Scientist: The target is a YybH family protein from an uncultured Shewanella species: MIKKIVGLCLFFFSFLTYAVPTDEILSVLEKQETAWNKGDITAYMEGYWHNEQLRFVSEGEFQFGWQNMLNAYQANDVDKSALGQLSFVVDEIKMLNNDAAVVTGNWSIIRTKDNPKGVFTLLMERKNDVWVITQDHSSSGKS

The starting design is a 79-residue minibinder: EESLAEMLEKVIEAAAAGNINEAILENMLVMRRLREEGNSEGISIAQEIYRAIKQLRTSDDPEADLREIRRLAEEILRQ

Here is the predicted structure of the unmutated complex.
């Protein structure tokens, strides 16, 4: 952790802001949980890089684009009241450098009909001081 | 060389101090140790600890939640 570095902290100490990157990464995922659990898919999408190069997996294929991902969640037959309660468990945050991390973990949803779950590997990047998901490789546990 | 019990105590101490993100990160180290040991039952319990630590952010009864975290930590040590 950063605890052993002493001298520099005297000038920038306190509330001046330097959130640890792992805190910011955890915050993105927890905001996504909160948004999903309120049925707010647009707010959930704010965790993702708003760019045409955003990469995600759907049905065994790579898909691209923030708008395409949003459109998939907002399809006509998606009942927002049936979204359920999403929970993430973060297994590891591996910092590649100050602006990039690989995040692994599992997701689960509790809903009336079933309790789907799976795992994820995310590439997260800091862009303009904001951490976002730039690649999302997720799977369901049944297959 | 830290024992699993010492690692779990760090999780509990951070949670009790209200340092929720620190508790989560210490718990990730516990999960890594359990993976290295091949202890899948322990990993499952550590995931429950993760969820319990997150609940502390909005808890109306943090002492009860901390008792549950300690109960789960003790269950890991019995594996």

How does it sit?

Colleague: Its second and third helices lie across a target helix and the neighboring strands. Binder Ile24, Leu25, Met28 and Tyr50 cover a largely nonpolar patch, while arginines and a lysine meet the surrounding acidic residues. All structures and outcomes here are computed, not measured.

Scientist: Binder Asn21 hydrogen-bonds to target Asp23, and binder Arg35 forms a salt bridge with target Asp91. Would N21V+R35Q hold on more firmly?

Colleague: No, far less firmly, the predictions say. No reliable pose emerges. Valine cannot make that hydrogen bond and glutamine has no charge, so either loss could be responsible.

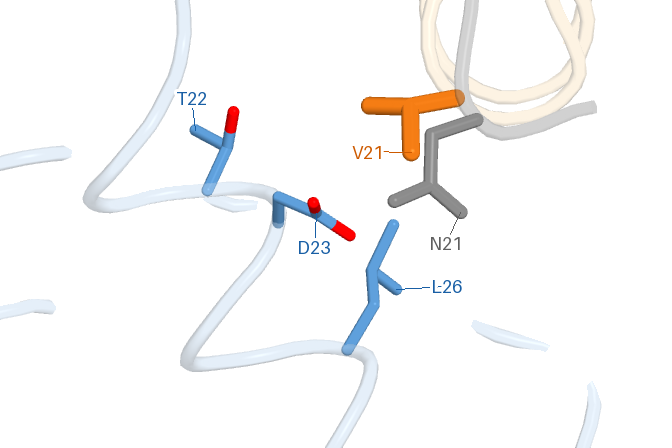
N21V near target Thr22, Asp23 and Leu26, with the old side chain gray, the new one orange and target residues blue. Throughout, dashed lines are the polar contacts of just the one model drawn; the text follows the consensus of the predictions, so the two can differ.

Scientist: Binder Arg32 pairs with target Glu92, beside Arg35's bridge. Good or bad for binding: R32M+R35K?

Colleague: Very bad, as modelled. Again the placement is uncertain. Methionine removes a charge and lysine shortens the reach of another, which may leave this acidic stretch poorly matched.

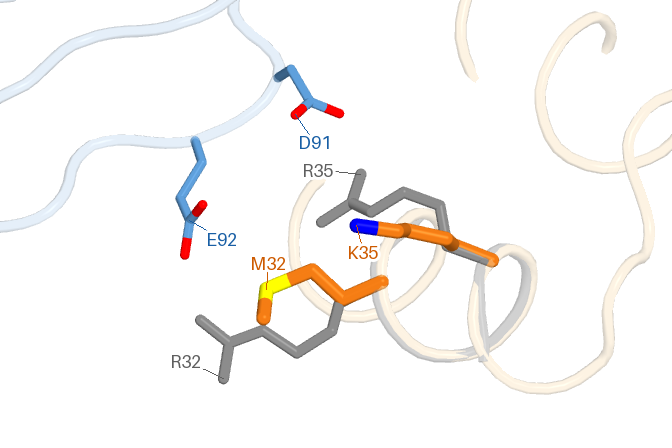
R32M+R35K, overlaid on the parent pose, beside target Asp91 and Glu92.

Scientist: Binder Ile24 rests on target Leu26. Binder Tyr50 covers target Val89 and Val90 and hydrogen-bonds to Val90's backbone. Briefly, I24L+Y50Q and binding?

Colleague: No real predicted effect. Leucine still meets Leu26, and glutamine retains the Val89 contact and backbone bond, perhaps enough to stand in for the ring.

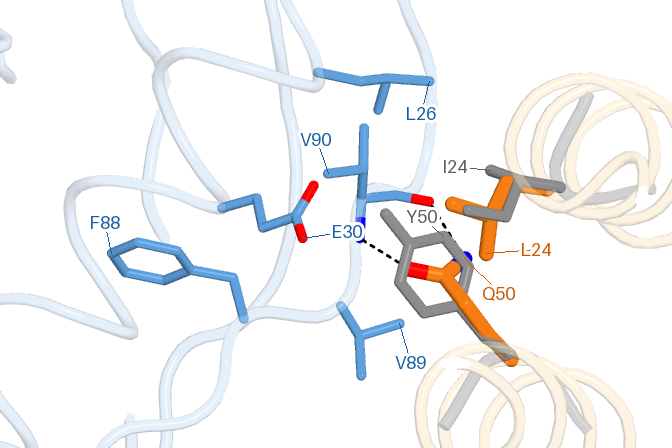
I24L+Y50Q around target Leu26, Val89 and Val90.

Scientist: Binder Met28 sits against target Val90 and Ile93, and binder Gln47 against target Val89. Is M28Y+Q47S a better binder than the parent sequence?

Colleague: No, it is predicted to be poorer. Tyrosine reaches more of the target, including Ile93's backbone, but serine only grazes Val89. Binder Asn21 and Ile24 also lose their original partners, so the bulky ring may be shifting the helix.

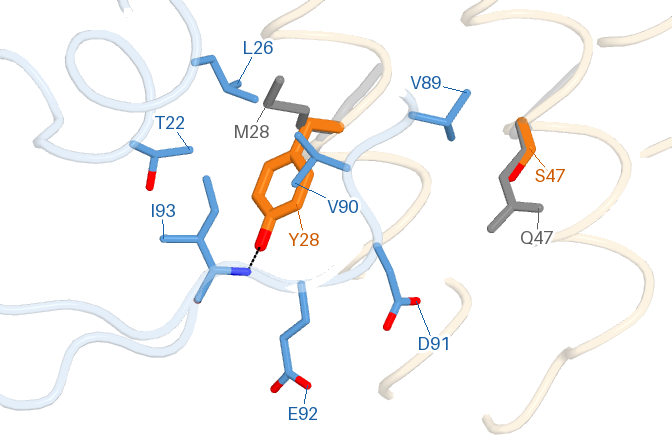
M28Y+Q47S near target Leu26, Val89, Val90 and Ile93, with the parent overlaid on the new pose.

Scientist: What does Q47R alone do at that Val89 contact?

Colleague: Nothing notable; computed binding holds steady. Arginine stays on Val89, reaches target Asn106 and forms a salt bridge with Asp91. Possibly the cost of shedding water cancels the gain.

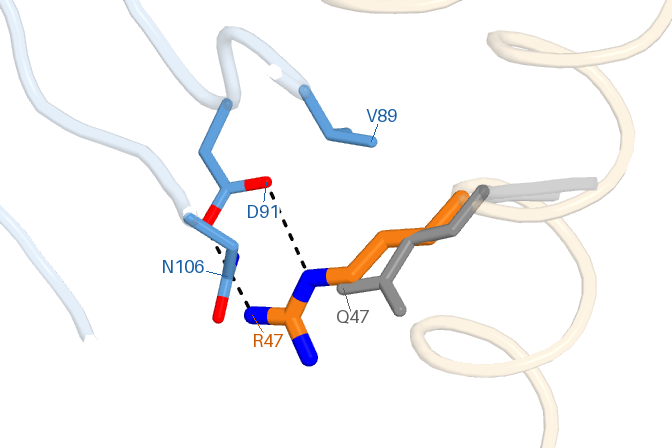
Q47R with target Val89, Asp91 and Asn106.

Scientist: Back to Met28, over target Val90 and Ile93. Is M28I better, worse or a tie?

Colleague: A predicted tie. Isoleucine keeps Val90 but not Ile93, while binder Leu25 picks up target Leu26, which may compensate. The starting design remains the parent sequence.

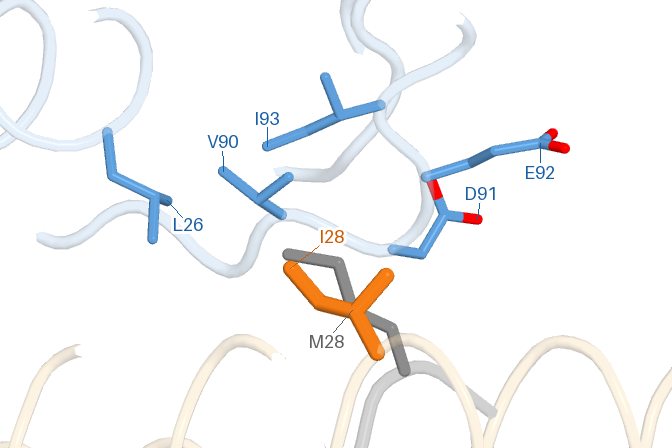
M28I near target Leu26, Val90 and Ile93.

Scientist: Binder Glu22 has no lasting target contact, and binder Arg51 leans on target Val89. Would E22W+R51P grip more firmly?

Colleague: No, the expected grip is much weaker. Tryptophan finds no steady partner, proline hardly reaches Val89, and binder Lys54 loses its hydrogen bond to target Phe88's backbone. Proline plausibly distorts the third helix, though it isn't tested alone.

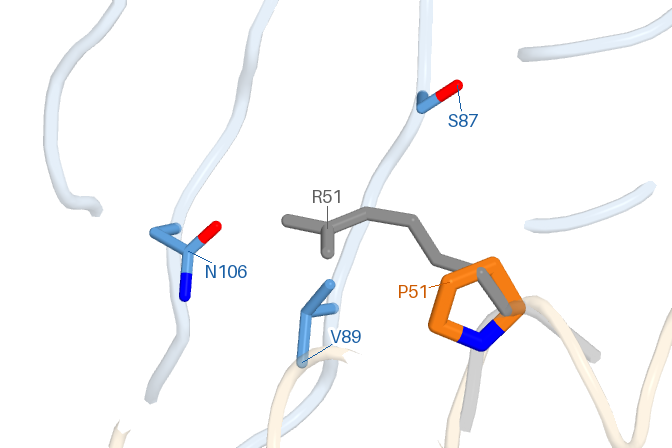
R51P near target Ser87, Val89 and Asn106.

Scientist: Is R32Y, at the salt bridge to target Glu92, good or bad?

Colleague: Bad for predicted binding. Tyrosine makes no persistent contact. This single edit suggests the charge pairing matters, consistent with the earlier result involving methionine here.

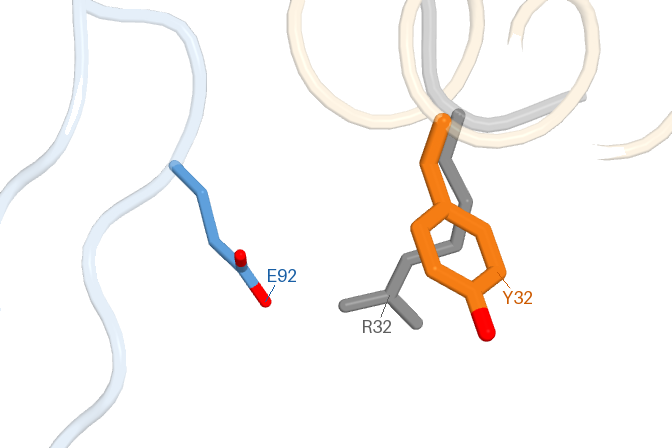
R32Y beside target Glu92.

Scientist: Binder Arg57 pairs with target Glu30. In brief, how does R57N affect binding?

Colleague: It severely impairs it in the prediction. Asparagine loses touch with the target, probably because it is too short and lacks the charge to engage Glu30.

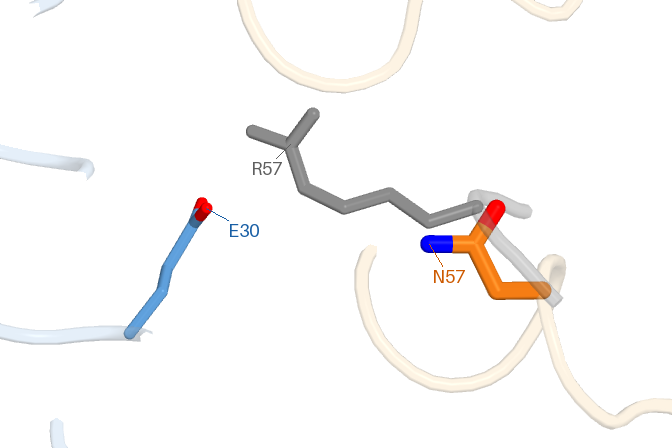
R57N beside target Glu30.

Scientist: Does R51W, replacing the arginine on target Val89, make a better binder?

Colleague: No, a poorer one, as computed. Tryptophan leaves Val89 and merely brushes target Ser87. Its large, rigid ring may not fit this spot.

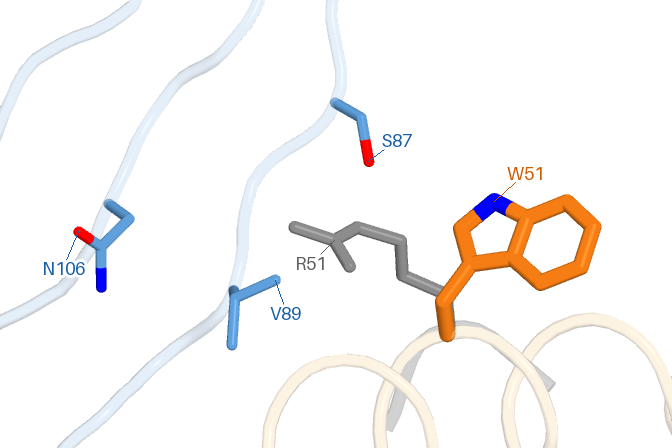
R51W among target Ser87, Val89 and Asn106.

Scientist: Binder Leu25 touches target Thr22, and Met28 still covers Val90 and Ile93. What does L25Y+M28I do?

Colleague: It strengthens predicted binding and becomes the parent sequence. Tyrosine stays on Thr22, and isoleucine now meets Val90, Glu92 and Ile93. Binder Asn21 gains a hydrogen bond to target Ser27, and Arg35 one to Asp91's backbone. Since M28I alone was neutral, tyrosine or the combination probably seats the helix better.

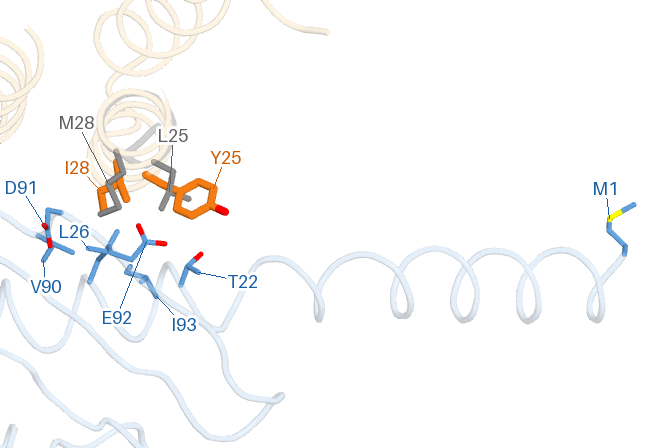
L25Y+M28I near target Thr22, Val90, Glu92 and Ile93.

Scientist: Now E22A+R51V, changing the binder's noncontacting glutamate and its arginine on Val89. Better, worse or tied?

Colleague: Better, by prediction, and both edits carry forward. Alanine has no steady contact and valine scarcely touches Val89, so contacts don't explain it. Alanine favors helices, and removing a negative charge might help against this acidic surface, but neither edit is isolated.

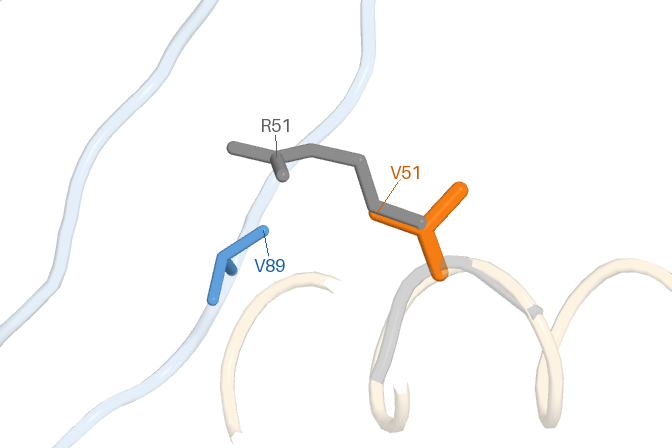
R51V beside target Val89.

Scientist: Would I24L on its own, at the contact with target Leu26, tighten the hold?

Colleague: Yes, the modelled hold is firmer, and it joins the parent sequence. Yet leucine only skims Leu26, Arg35 loses its salt bridge to Asp91, and Tyr50 loses its backbone bond. The contacts offer no explanation, though leucine generally suits helices better than isoleucine. Its earlier tie came with Y50Q and a different parent.

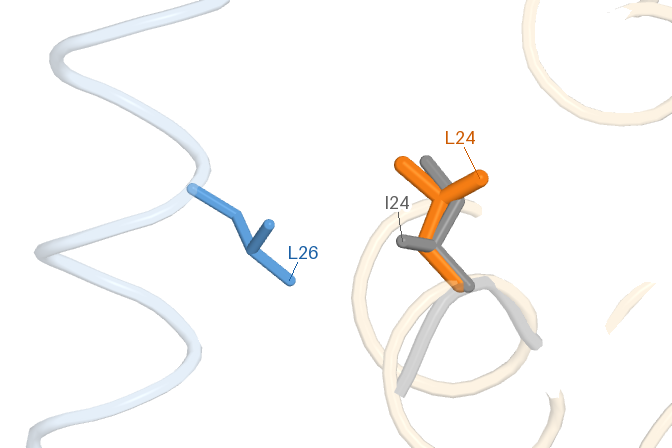
I24L beside target Leu26.

Scientist: Binder Ile28 lies against target Val90, Glu92 and Ile93, and binder Met31 against Asp91. Is I28Q+M31K good or bad?

Colleague: Very bad, according to the prediction. Glutamine makes only glancing contacts, while lysine hydrogen-bonds to Val90's backbone. Binder Arg35 trades its Glu92 salt bridge and Asp91 backbone bond for an Asp91 salt bridge, and Tyr50 regains its backbone bond. These polar contacts apparently cannot replace the nonpolar packing.

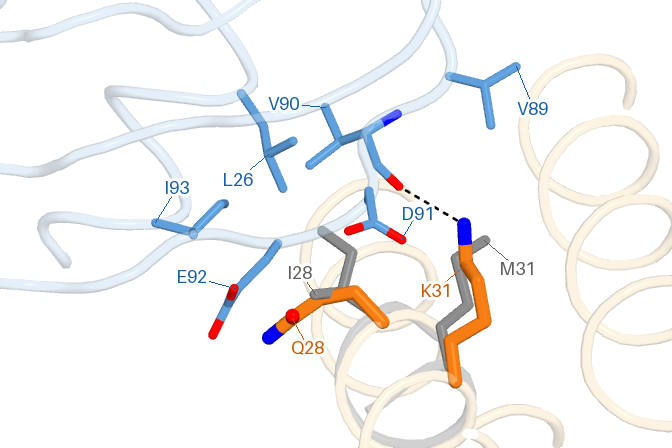
I28Q+M31K along target Val90, Asp91, Glu92 and Ile93.

Scientist: Binder Tyr25 rests on target Thr22, and Tyr50 on Val89 and Val90. Briefly, Y25R+Y50R and binding?

Colleague: Predicted binding is greatly impaired, with no dependable pose. Flexible, charged side chains probably suit these packing sites poorly, although the two effects can't be separated.

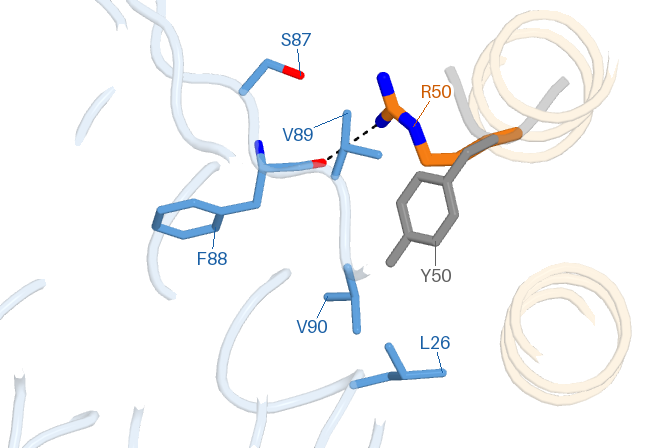
Y50R near target Leu26, Val89 and Val90.

Scientist: Take Arg32, paired with target Glu92, and Tyr50, over the valines. Does R32M+Y50E beat the parent sequence?

Colleague: No, it is predicted to be far poorer, and it adopts a different pose. Methionine lands on target Asn115, while glutamate hydrogen-bonds to target Ser87 but sits near the like-charged Glu33. The lost salt bridge and added negative charge may both contribute.

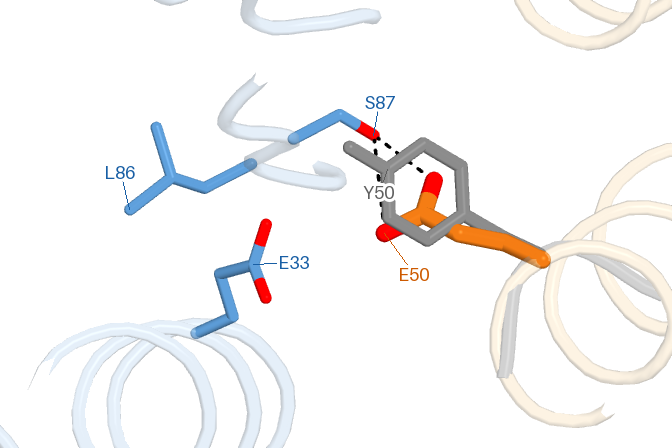
Y50E near target Glu33, Leu86 and Ser87, with the parent overlaid on the new pose.

Scientist: Which design is best overall?

Colleague: The one carrying E22A+I24L+L25Y+M28I+R51V. Its interface is confidently modelled, and it is predicted to bind far better than the start: EESLAEMLEKVIEAAAAGNINAALYENILVMRRLREEGNSEGISIAQEIYVAIKQLRTSDDPEADLREIRRLAEEILRQ

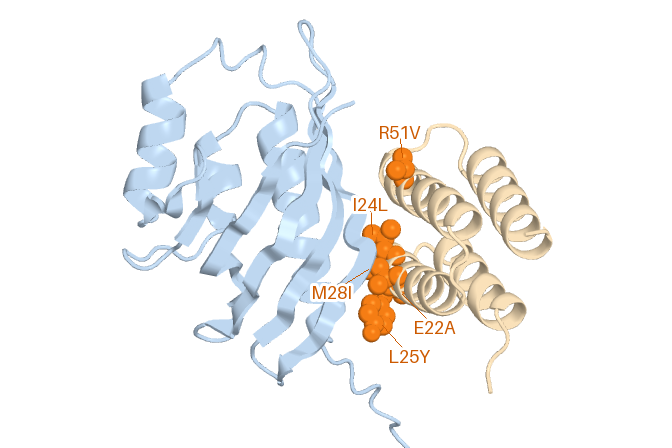
The final complex, with the target pale blue, the binder pale orange and side chains differing from the start as orange spheres.

Scientist: So what does this target want?

Colleague: The predictions favor a snug nonpolar center: binder Ile28 on target Val90 and Ile93, Tyr25 on Thr22, and Tyr50 on Val89 and Val90. Uncharged glutamine at 50 seems tolerable alongside I24L. Binder Met31 rests on Asp91, and either glutamine or arginine at 47 covers Val89. Leucine is preferred at 24, despite little contact.

Around that center, they favor long, positive side chains: binder Arg32 and Arg35 toward target Glu92 and Asp91, Lys54 toward Glu33, and Arg57 against Glu30. Single edits support Arg32 and Arg57 most directly. Binder Asn21 supplies hydrogen bonds to target Asp23 and Ser27.

They disfavor removing those arginines and putting tryptophan at 51. From paired edits, they also caution against proline at 51, charge at 25, 31 or 50, and tyrosine or glutamine at 28.